The binder covers a patch of the Bola-like protein made up of a helical face rich in lysine and glutamate, a short loop, and the neighbouring beta strands. It is a nanobody (VHH), and residues are numbered sequentially along each chain, not by an antibody scheme.

Target sequence: MLALRRLFPATARSFSTTAQRRSAPAAKASPSPPVLSEGEQIIHDKLAAKFSPSQLLVQDVSGGCGTFYAITISSNAFKGLPIVKQHKLVTETLKSDIEGFHGLQIKTIAT

Starting binder: EVQLLESGGGEVQPGGSLRLSCAASGFTVDDYSMSWYRQAPGKQREWVSTITWIGNTFYAESVKGRFTISRDNAKNTLYLQMSSLRAEDTAVYYCAKLPAGVLFRDEDYVDYWGQGTLVTVKP

This is the structural model for those sequences.
């Protein structure tokens, strides 16, 4: 539910202080704060719909410029496939999005 | 063992054409992003073109419309077709392989480099 991911964390948490430090997070795996950027959300939603992943992390690693993404994705759809075919499946799903990228790193995990 | 062996460089007149080849061994070119870079004397190495493992192609603005990257999977070879060559295209051209799952325009992520082949455009 995108509403859950975006709505509340925003500013309130930034300086609301209390809620936030709820400790869960160890670093990065970056716990919660990032409400996904618009670019991250678009990529996330496409991959979620296509692969029904058990884990999906999409991060803009270009400092917010939207030109370099790191993706980690776990899915049963990758079972039995060589790693390069797993990468091809993910990349084909994002074929139109990557036209604007300067970089992309993909890690696939077959589950 | 991964190896990249460039060829096809040489001297050419302005407006001329050359085709560079990069014969690859130790991996299948179709499974990775492959790039061309170039370095003119006294300058930093710069990105020229990339072809991804699903066939998207990208070009530096300075070569767009004049250079075409391609690959031949049967020969496991990457190509750069250069046309309308200019003096500023004079450089050593390098073939580059990126790691699995990486597609990219930044040399910091290059996995393996070829030895380079010199292209000289004589005025």
């Amino acid at each position: 539910m995108l509403a859950l991911r975006r709505l509340f964390p925003a500013t309130a948490r930034s300086f609301s202080t209390t809620a936030q430090r709820r400790s869960a997070p160890a670093a990065k795996a970056s716990p919660s704060p990032p409400v996904l950027s618009e670019g991250e959300q678009i990529i996330h939603d496409k991959l979620a719909a296509k692969f029904s992943p058990s884990q999906l992390l999409v991060q803009d690693v270009s400092g917010g410029c939207g030109t370099f993404y790191a993706i980690t994705i776990s899915s049963n759809a990758f079972k039995g496939l060589p790693i390069v075919k797993q990468h091809k499946l993910v990349t084909e799903t994002l074929k139109s999005d990557i036209e604007g990228f300067h970089g992309l790193q993909i890690k696939t995990i077959a589950t | 063992e991964v190896q990249l062996l460039e060829s096809g460089g040489g001297e050419v007149q302005p407006g001329g054409s050359l085709r560079l080849s990069c014969a690859a061994s130790g991996f299948t070119v179709d499974d990775y992003s492959m790039s061309w870079y170039r370095q003119a004397p006294g300058k930093q190495r710069e990105w020229v073109s990339t072809i991804t493992w699903i066939g998207n192609t990208f070009y530096a603005e300075s070569v767009k419309g004049r250079f075409t990257i391609s690959r031949d999977n049967a020969k496991n070879t990457l190509y750069l077709q250069m046309s309308s060559l200019r003096a500023e295209d004079t450089a050593v051209y390098y073939c580059a392989k990126l790691p699995a799952g990486v597609l990219f325009r930044d040399e910091d992520y290059v996995d393996y480099w070829g030895q380079g082949t010199l292209v000289t455009v004589k005025p």

At the start, the binder's CDR1 loop forms salt bridges from Asp30 and Asp31 to target Lys88. CDR2 lies along the helical face, while CDR3 pairs its backbone with target His102, Leu104 and Ile106. All structures and binding changes here are computed predictions, not measurements. Each round makes one replacement in the best design so far, called the reference.

## Round 1: V102T

What does V102T do in CDR3? Predicted binding is about the same, so the reference stands. Binder Val102 only grazes target Leu104 and Gln105. The similarly sized threonine rests against Gln105, with no evident benefit.

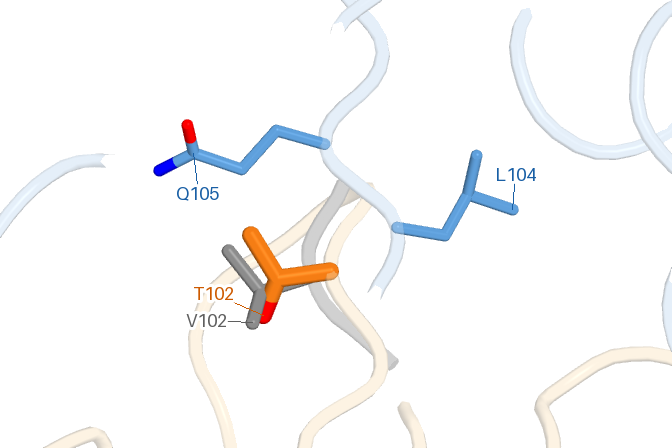
V102T beside target Leu104 and Gln105, with the old side chain overlaid in gray, the new one in orange and target residues in blue. Only one of the repeated predictions is pictured each time, with dashes for its possible hydrogen bonds; some don't hold up in repeat predictions, and the text doesn't count them.

## Round 2: I54L

How does I54L fare in CDR2? Predicted binding is weaker, and isoleucine stays. Binder Ile54 sits against target Lys88, Thr91, Glu92 and Lys95. Leucine differs only in its branching, so shape may matter, but the variant cannot be placed reliably enough to compare contacts.

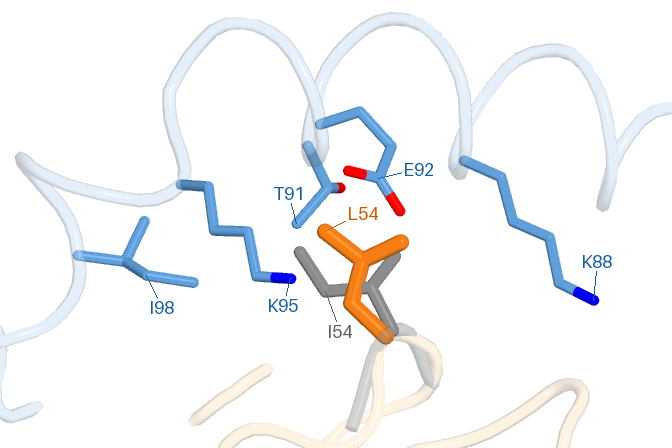
I54L laid onto the reference pose, near target Lys88, Thr91, Glu92 and Lys95.

## Round 3: W53D

What follows from W53D in CDR2? The modelled interface improves, and this variant becomes the reference. Like the tryptophan, binder Asp53 touches target Lys88 and Thr91, though it lacks the hydrogen bond to Thr91. Binder Asp30 also gains a backbone hydrogen bond to Lys88. A negative side chain plausibly suits the nearby positive lysine.

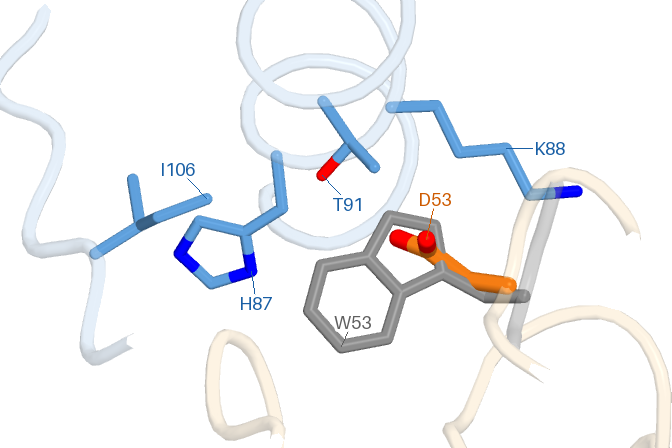
W53D with target His87, Lys88, Thr91 and Ile106.

## Round 4: G101T

What happens when G101T adds a side chain in CDR3? The modelled interface deteriorates, so glycine is kept. The backbone of binder Gly101 hydrogen-bonds to target His87 and to the backbone of Ile106. Threonine merely packs against them, and binder Arg105 loses its backbone bond to target His102. The added bulk probably displaces the loop.

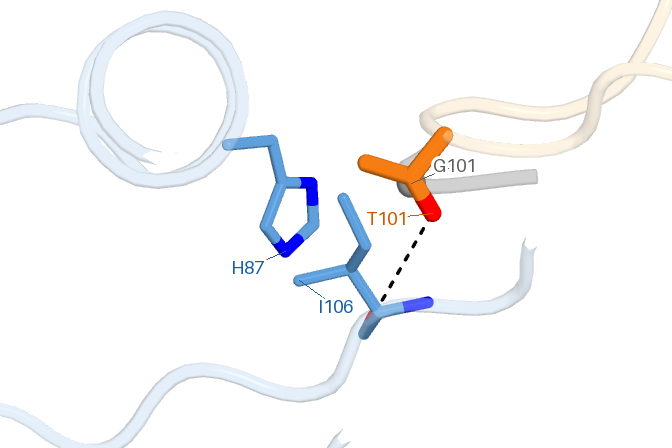
G101T with target His87 and Ile106.

## Round 5: F104W

Does F104W in CDR3 make a difference? Predicted binding hardly moves, and the replacement is not kept. Binder Phe104 contacts target Phe68, Gly103, Leu104 and Gln105, whereas tryptophan meets only Phe68 and Gly103. The lost contacts seem to contribute little.

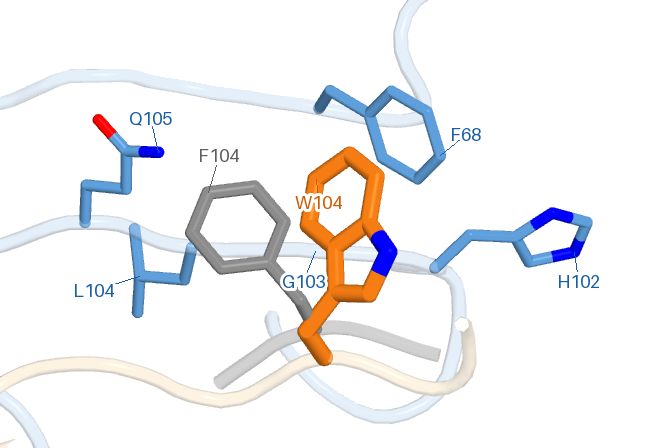
F104W with target Phe68 and His102 through Gln105.

## Round 6: I54Y

What is the effect of I54Y in CDR2? It weakens predicted binding, leaving the reference in place. Tyrosine keeps isoleucine's contacts with target Thr91, Glu92 and Lys95 but misses Lys88, and binder Asn56 comes away from target Ile98. A long, flat side chain may fit this helical surface less well than a compact one.

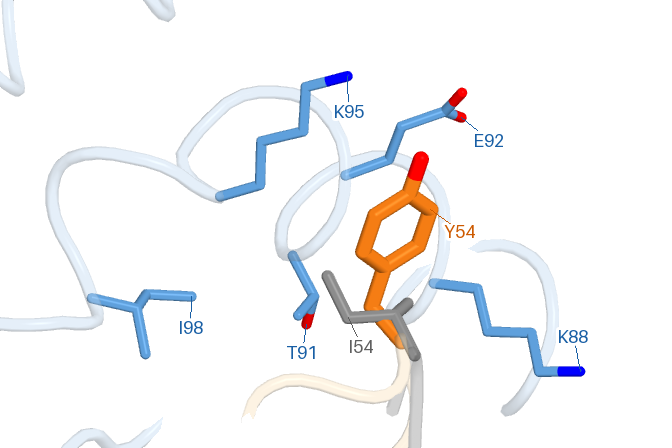
I54Y with target Lys88, Thr91, Glu92, Lys95 and Ile98.

## Round 7: G101L

How does the design respond to G101L in CDR3? Predicted binding is far weaker, and Gly101 remains. Leucine leans on target His87 but gives up glycine's hydrogen bonds to His87 and Ile106. The backbone bond between binder Arg105 and target His102 also goes. As with threonine, the side chain appears to hold the loop off the strand.

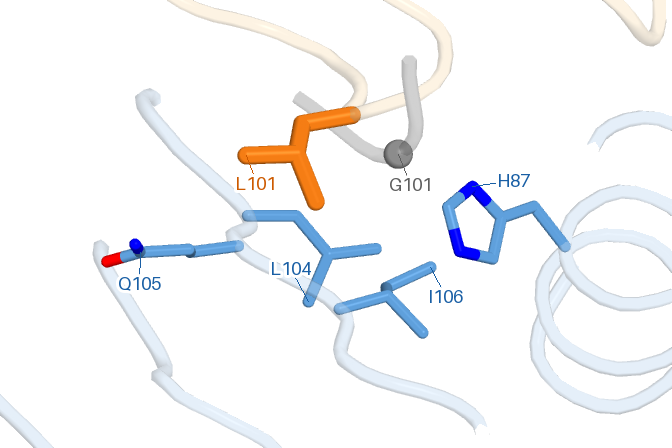
G101L with target His87, Leu104, Gln105 and Ile106.

## Round 8: R105Y

What comes of R105Y in CDR3? The modelled interface holds about level, so the reference keeps arginine. Binder Arg105 packs against target His102 and hydrogen-bonds to it, including backbone to backbone. Tyrosine retains the packing but bonds to the backbone of target Phe101 instead. Elsewhere, binder Tyr109 picks up target Arg6 and Leu7, while binder Ile54 loses target Lys88. These gains and losses may cancel.

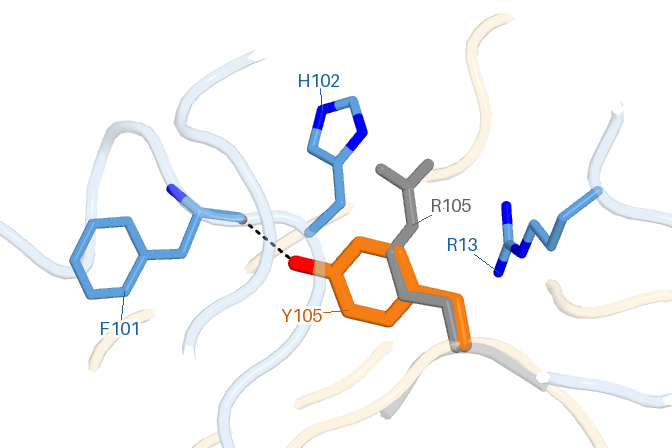
R105Y with target Arg13, Phe101 and His102, the old binder laid onto the new pose.

## Round 9: F58N

Does F58N in CDR2 shift the prediction? Predicted binding stays much the same, and so the reference is unchanged. Binder Phe58 lies against target Ile98 and Glu99. Asparagine trades that packing for a hydrogen bond to the Glu99 backbone, while binder Asn56 loses its own bond to Glu99. A ring does not seem essential here.

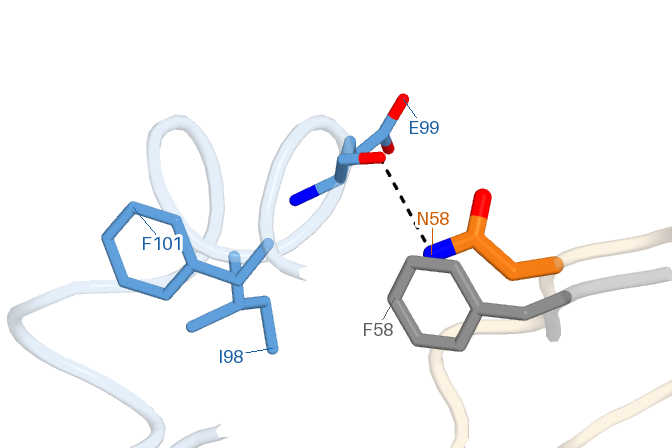
F58N with target Ile98, Glu99 and Phe101.

## Round 10: F104S

Where does F104S in CDR3 lead? Predicted binding is far stronger, and the replacement joins W53D in the reference. Phenylalanine spreads across target Phe68, Gly103, Leu104 and Gln105, while serine touches just Phe68. The contacts alone do not explain the gain. Since tryptophan fares like phenylalanine, one possibility is that a small polar residue lets the loop settle more easily than either ring does.

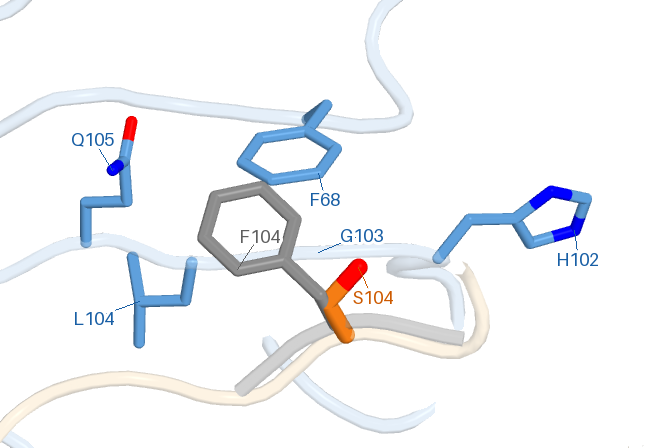
F104S with target Phe68 and His102 through Gln105.

## Round 11: N56Y

What does N56Y change in CDR2? The modelled interface deteriorates, and asparagine is retained. Binder Asn56 packs against target Ile98 and hydrogen-bonds to Glu99 and the Lys95 backbone. Tyrosine only rests on Lys95, which binder Ile54 no longer reaches. The short amide is probably better placed to bond with this surface.

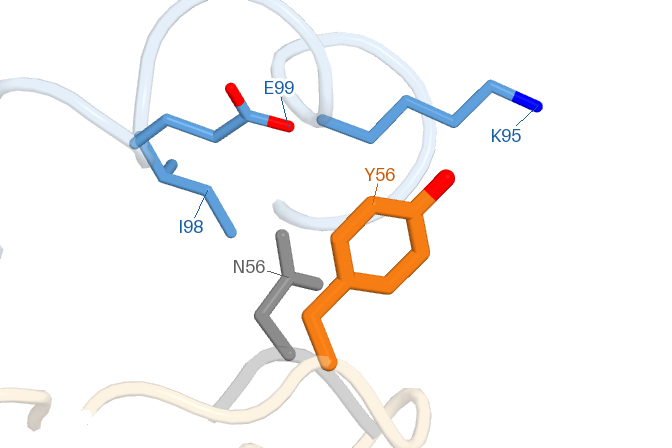
N56Y with target Lys95, Ile98 and Glu99.

## Round 12: I54E

How does I54E play out in CDR2? Predicted binding is much weaker, so Ile54 stays. In this reference, isoleucine contacts target Lys88, Thr91 and Lys95. Glutamate meets target Thr91 and Glu92, and its negative charge probably repels that of Glu92. Binder Asn56 also loses its hold on target Lys95 and Ile98, and binder Leu103 stops packing against target Leu104.

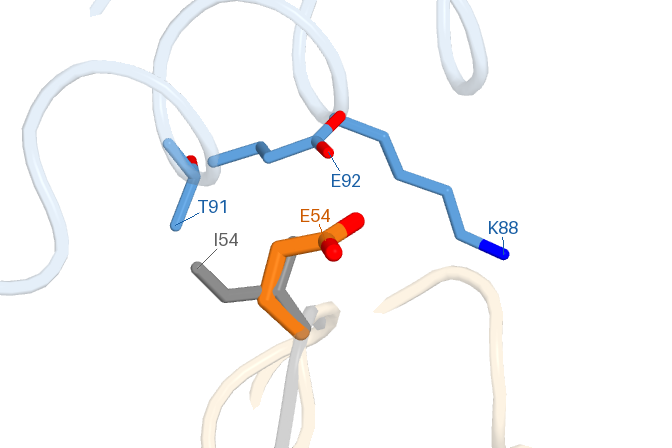
I54E with target Lys88, Thr91 and Glu92, the old binder laid onto the new pose.

## Round 13: T52H

What results from T52H in CDR2? The modelled interface deteriorates sharply, and the replacement is dropped. Binder Thr52 only brushes target Ile98. Histidine packs against Ile98 while binder Asn56 loses that contact, suggesting that the ring crowds out its neighbour.

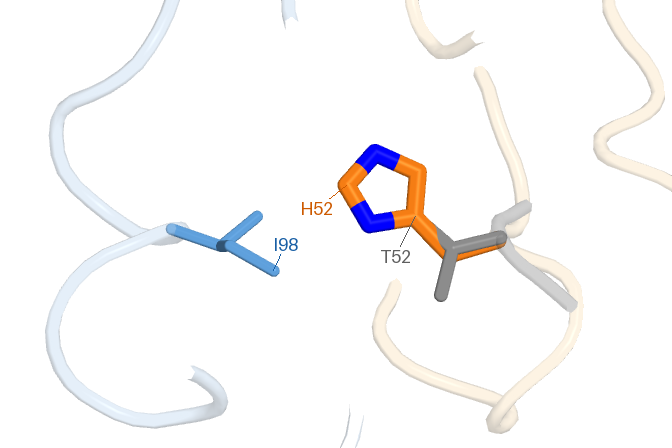
T52H with target Ile98.

## Round 14: R105G

What does R105G do in CDR3? Predicted binding is far weaker, and the reference stands. Binder Arg105 lies against target His102 and pairs with its backbone, but the glycine variant has no dependable pose to compare. Given that tyrosine is tolerated, glycine may cost useful packing or make the loop too flexible.

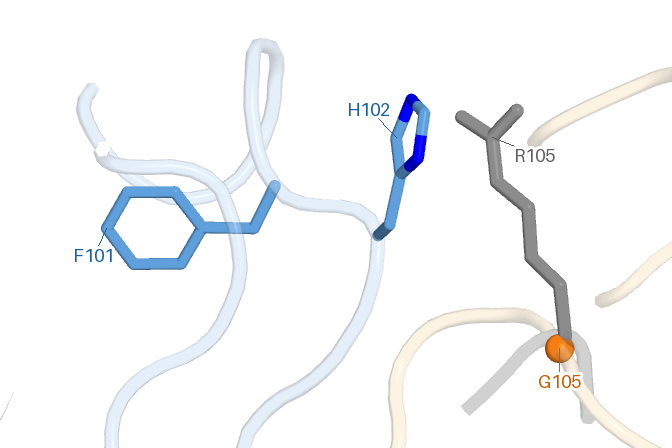
R105G laid onto the reference pose, near target Phe101 and His102.

## Round 15: G101K

How does G101K fare in CDR3? It greatly weakens predicted binding, so glycine is kept. The variant's placement is too uncertain to show what becomes of glycine's bonds to target His87 and Ile106. Together with threonine and leucine, lysine suggests that there is little room for a side chain here.

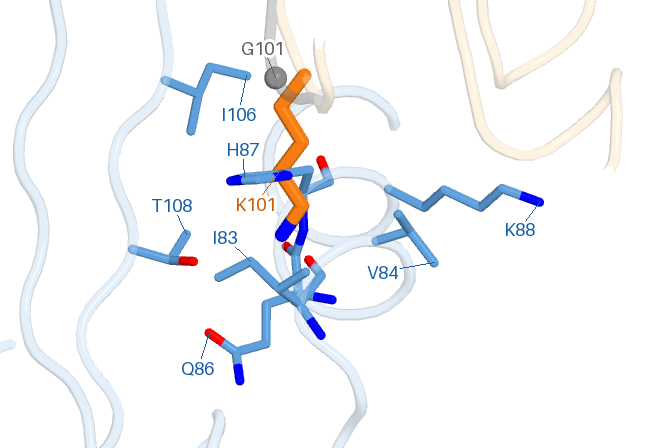
G101K laid onto the reference pose, near target Val84, His87, Lys88 and Ile106.

## Round 16: T52S

What follows from T52S in CDR2? Predicted binding is stronger, and this variant becomes the reference. Threonine's glancing touch on target Ile98 gives way to a serine with no consistent target contact. However, binder Asp53 gains a hydrogen bond to target Thr91, and binder Ile54 gains packing against target Glu92. The benefit may be indirect, with the smaller residue letting its neighbours settle.

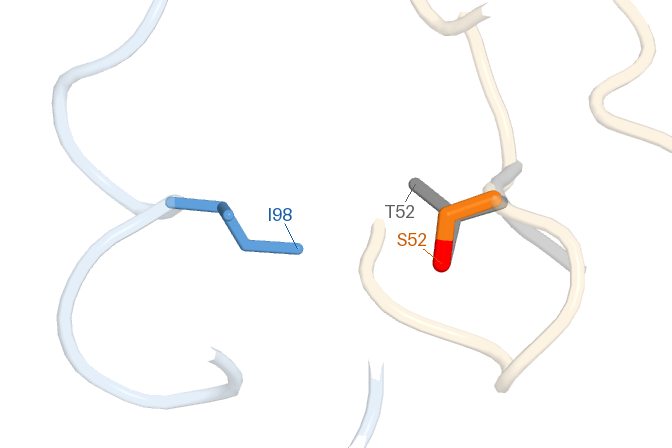
T52S with target Ile98.

## What the predictions favor

The best design overall carries T52S, W53D and F104S. Its interface is modelled with confidence, and its predicted binding is far stronger than that of the start.

Final binder: EVQLLESGGGEVQPGGSLRLSCAASGFTVDDYSMSWYRQAPGKQREWVSTISDIGNTFYAESVKGRFTISRDNAKNTLYLQMSSLRAEDTAVYYCAKLPAGVLSRDEDYVDYWGQGTLVTVKP

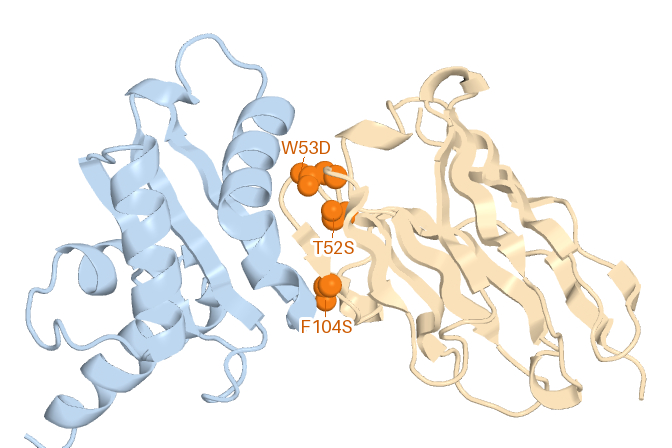
The final complex, with the target in pale blue, the binder in pale orange and the side chains changed by T52S, W53D and F104S as orange spheres.

On the helical face, the predictions favor acidic binder residues around target Lys88: Asp53, alongside the unvaried Asp30 and Asp31. That preference stops at binder position 54, near target Glu92, where isoleucine outranks leucine, tyrosine and especially glutamate. Near target Ile98, a small serine at binder position 52 and a hydrogen-bonding asparagine at 56 do best, while 58 accepts phenylalanine or asparagine.

Along the target's loop and strand, the modelled interface rests on backbone hydrogen bonds from binder Gly101, Leu103 and Arg105. The predictions favor glycine at binder position 101, serine over an aromatic ring at 104, and a substantial side chain, arginine or tyrosine, at 105; valine and threonine both serve at 102. They argue against added bulk at 52, 56 or 101, a negative charge at 54, and glycine at 105.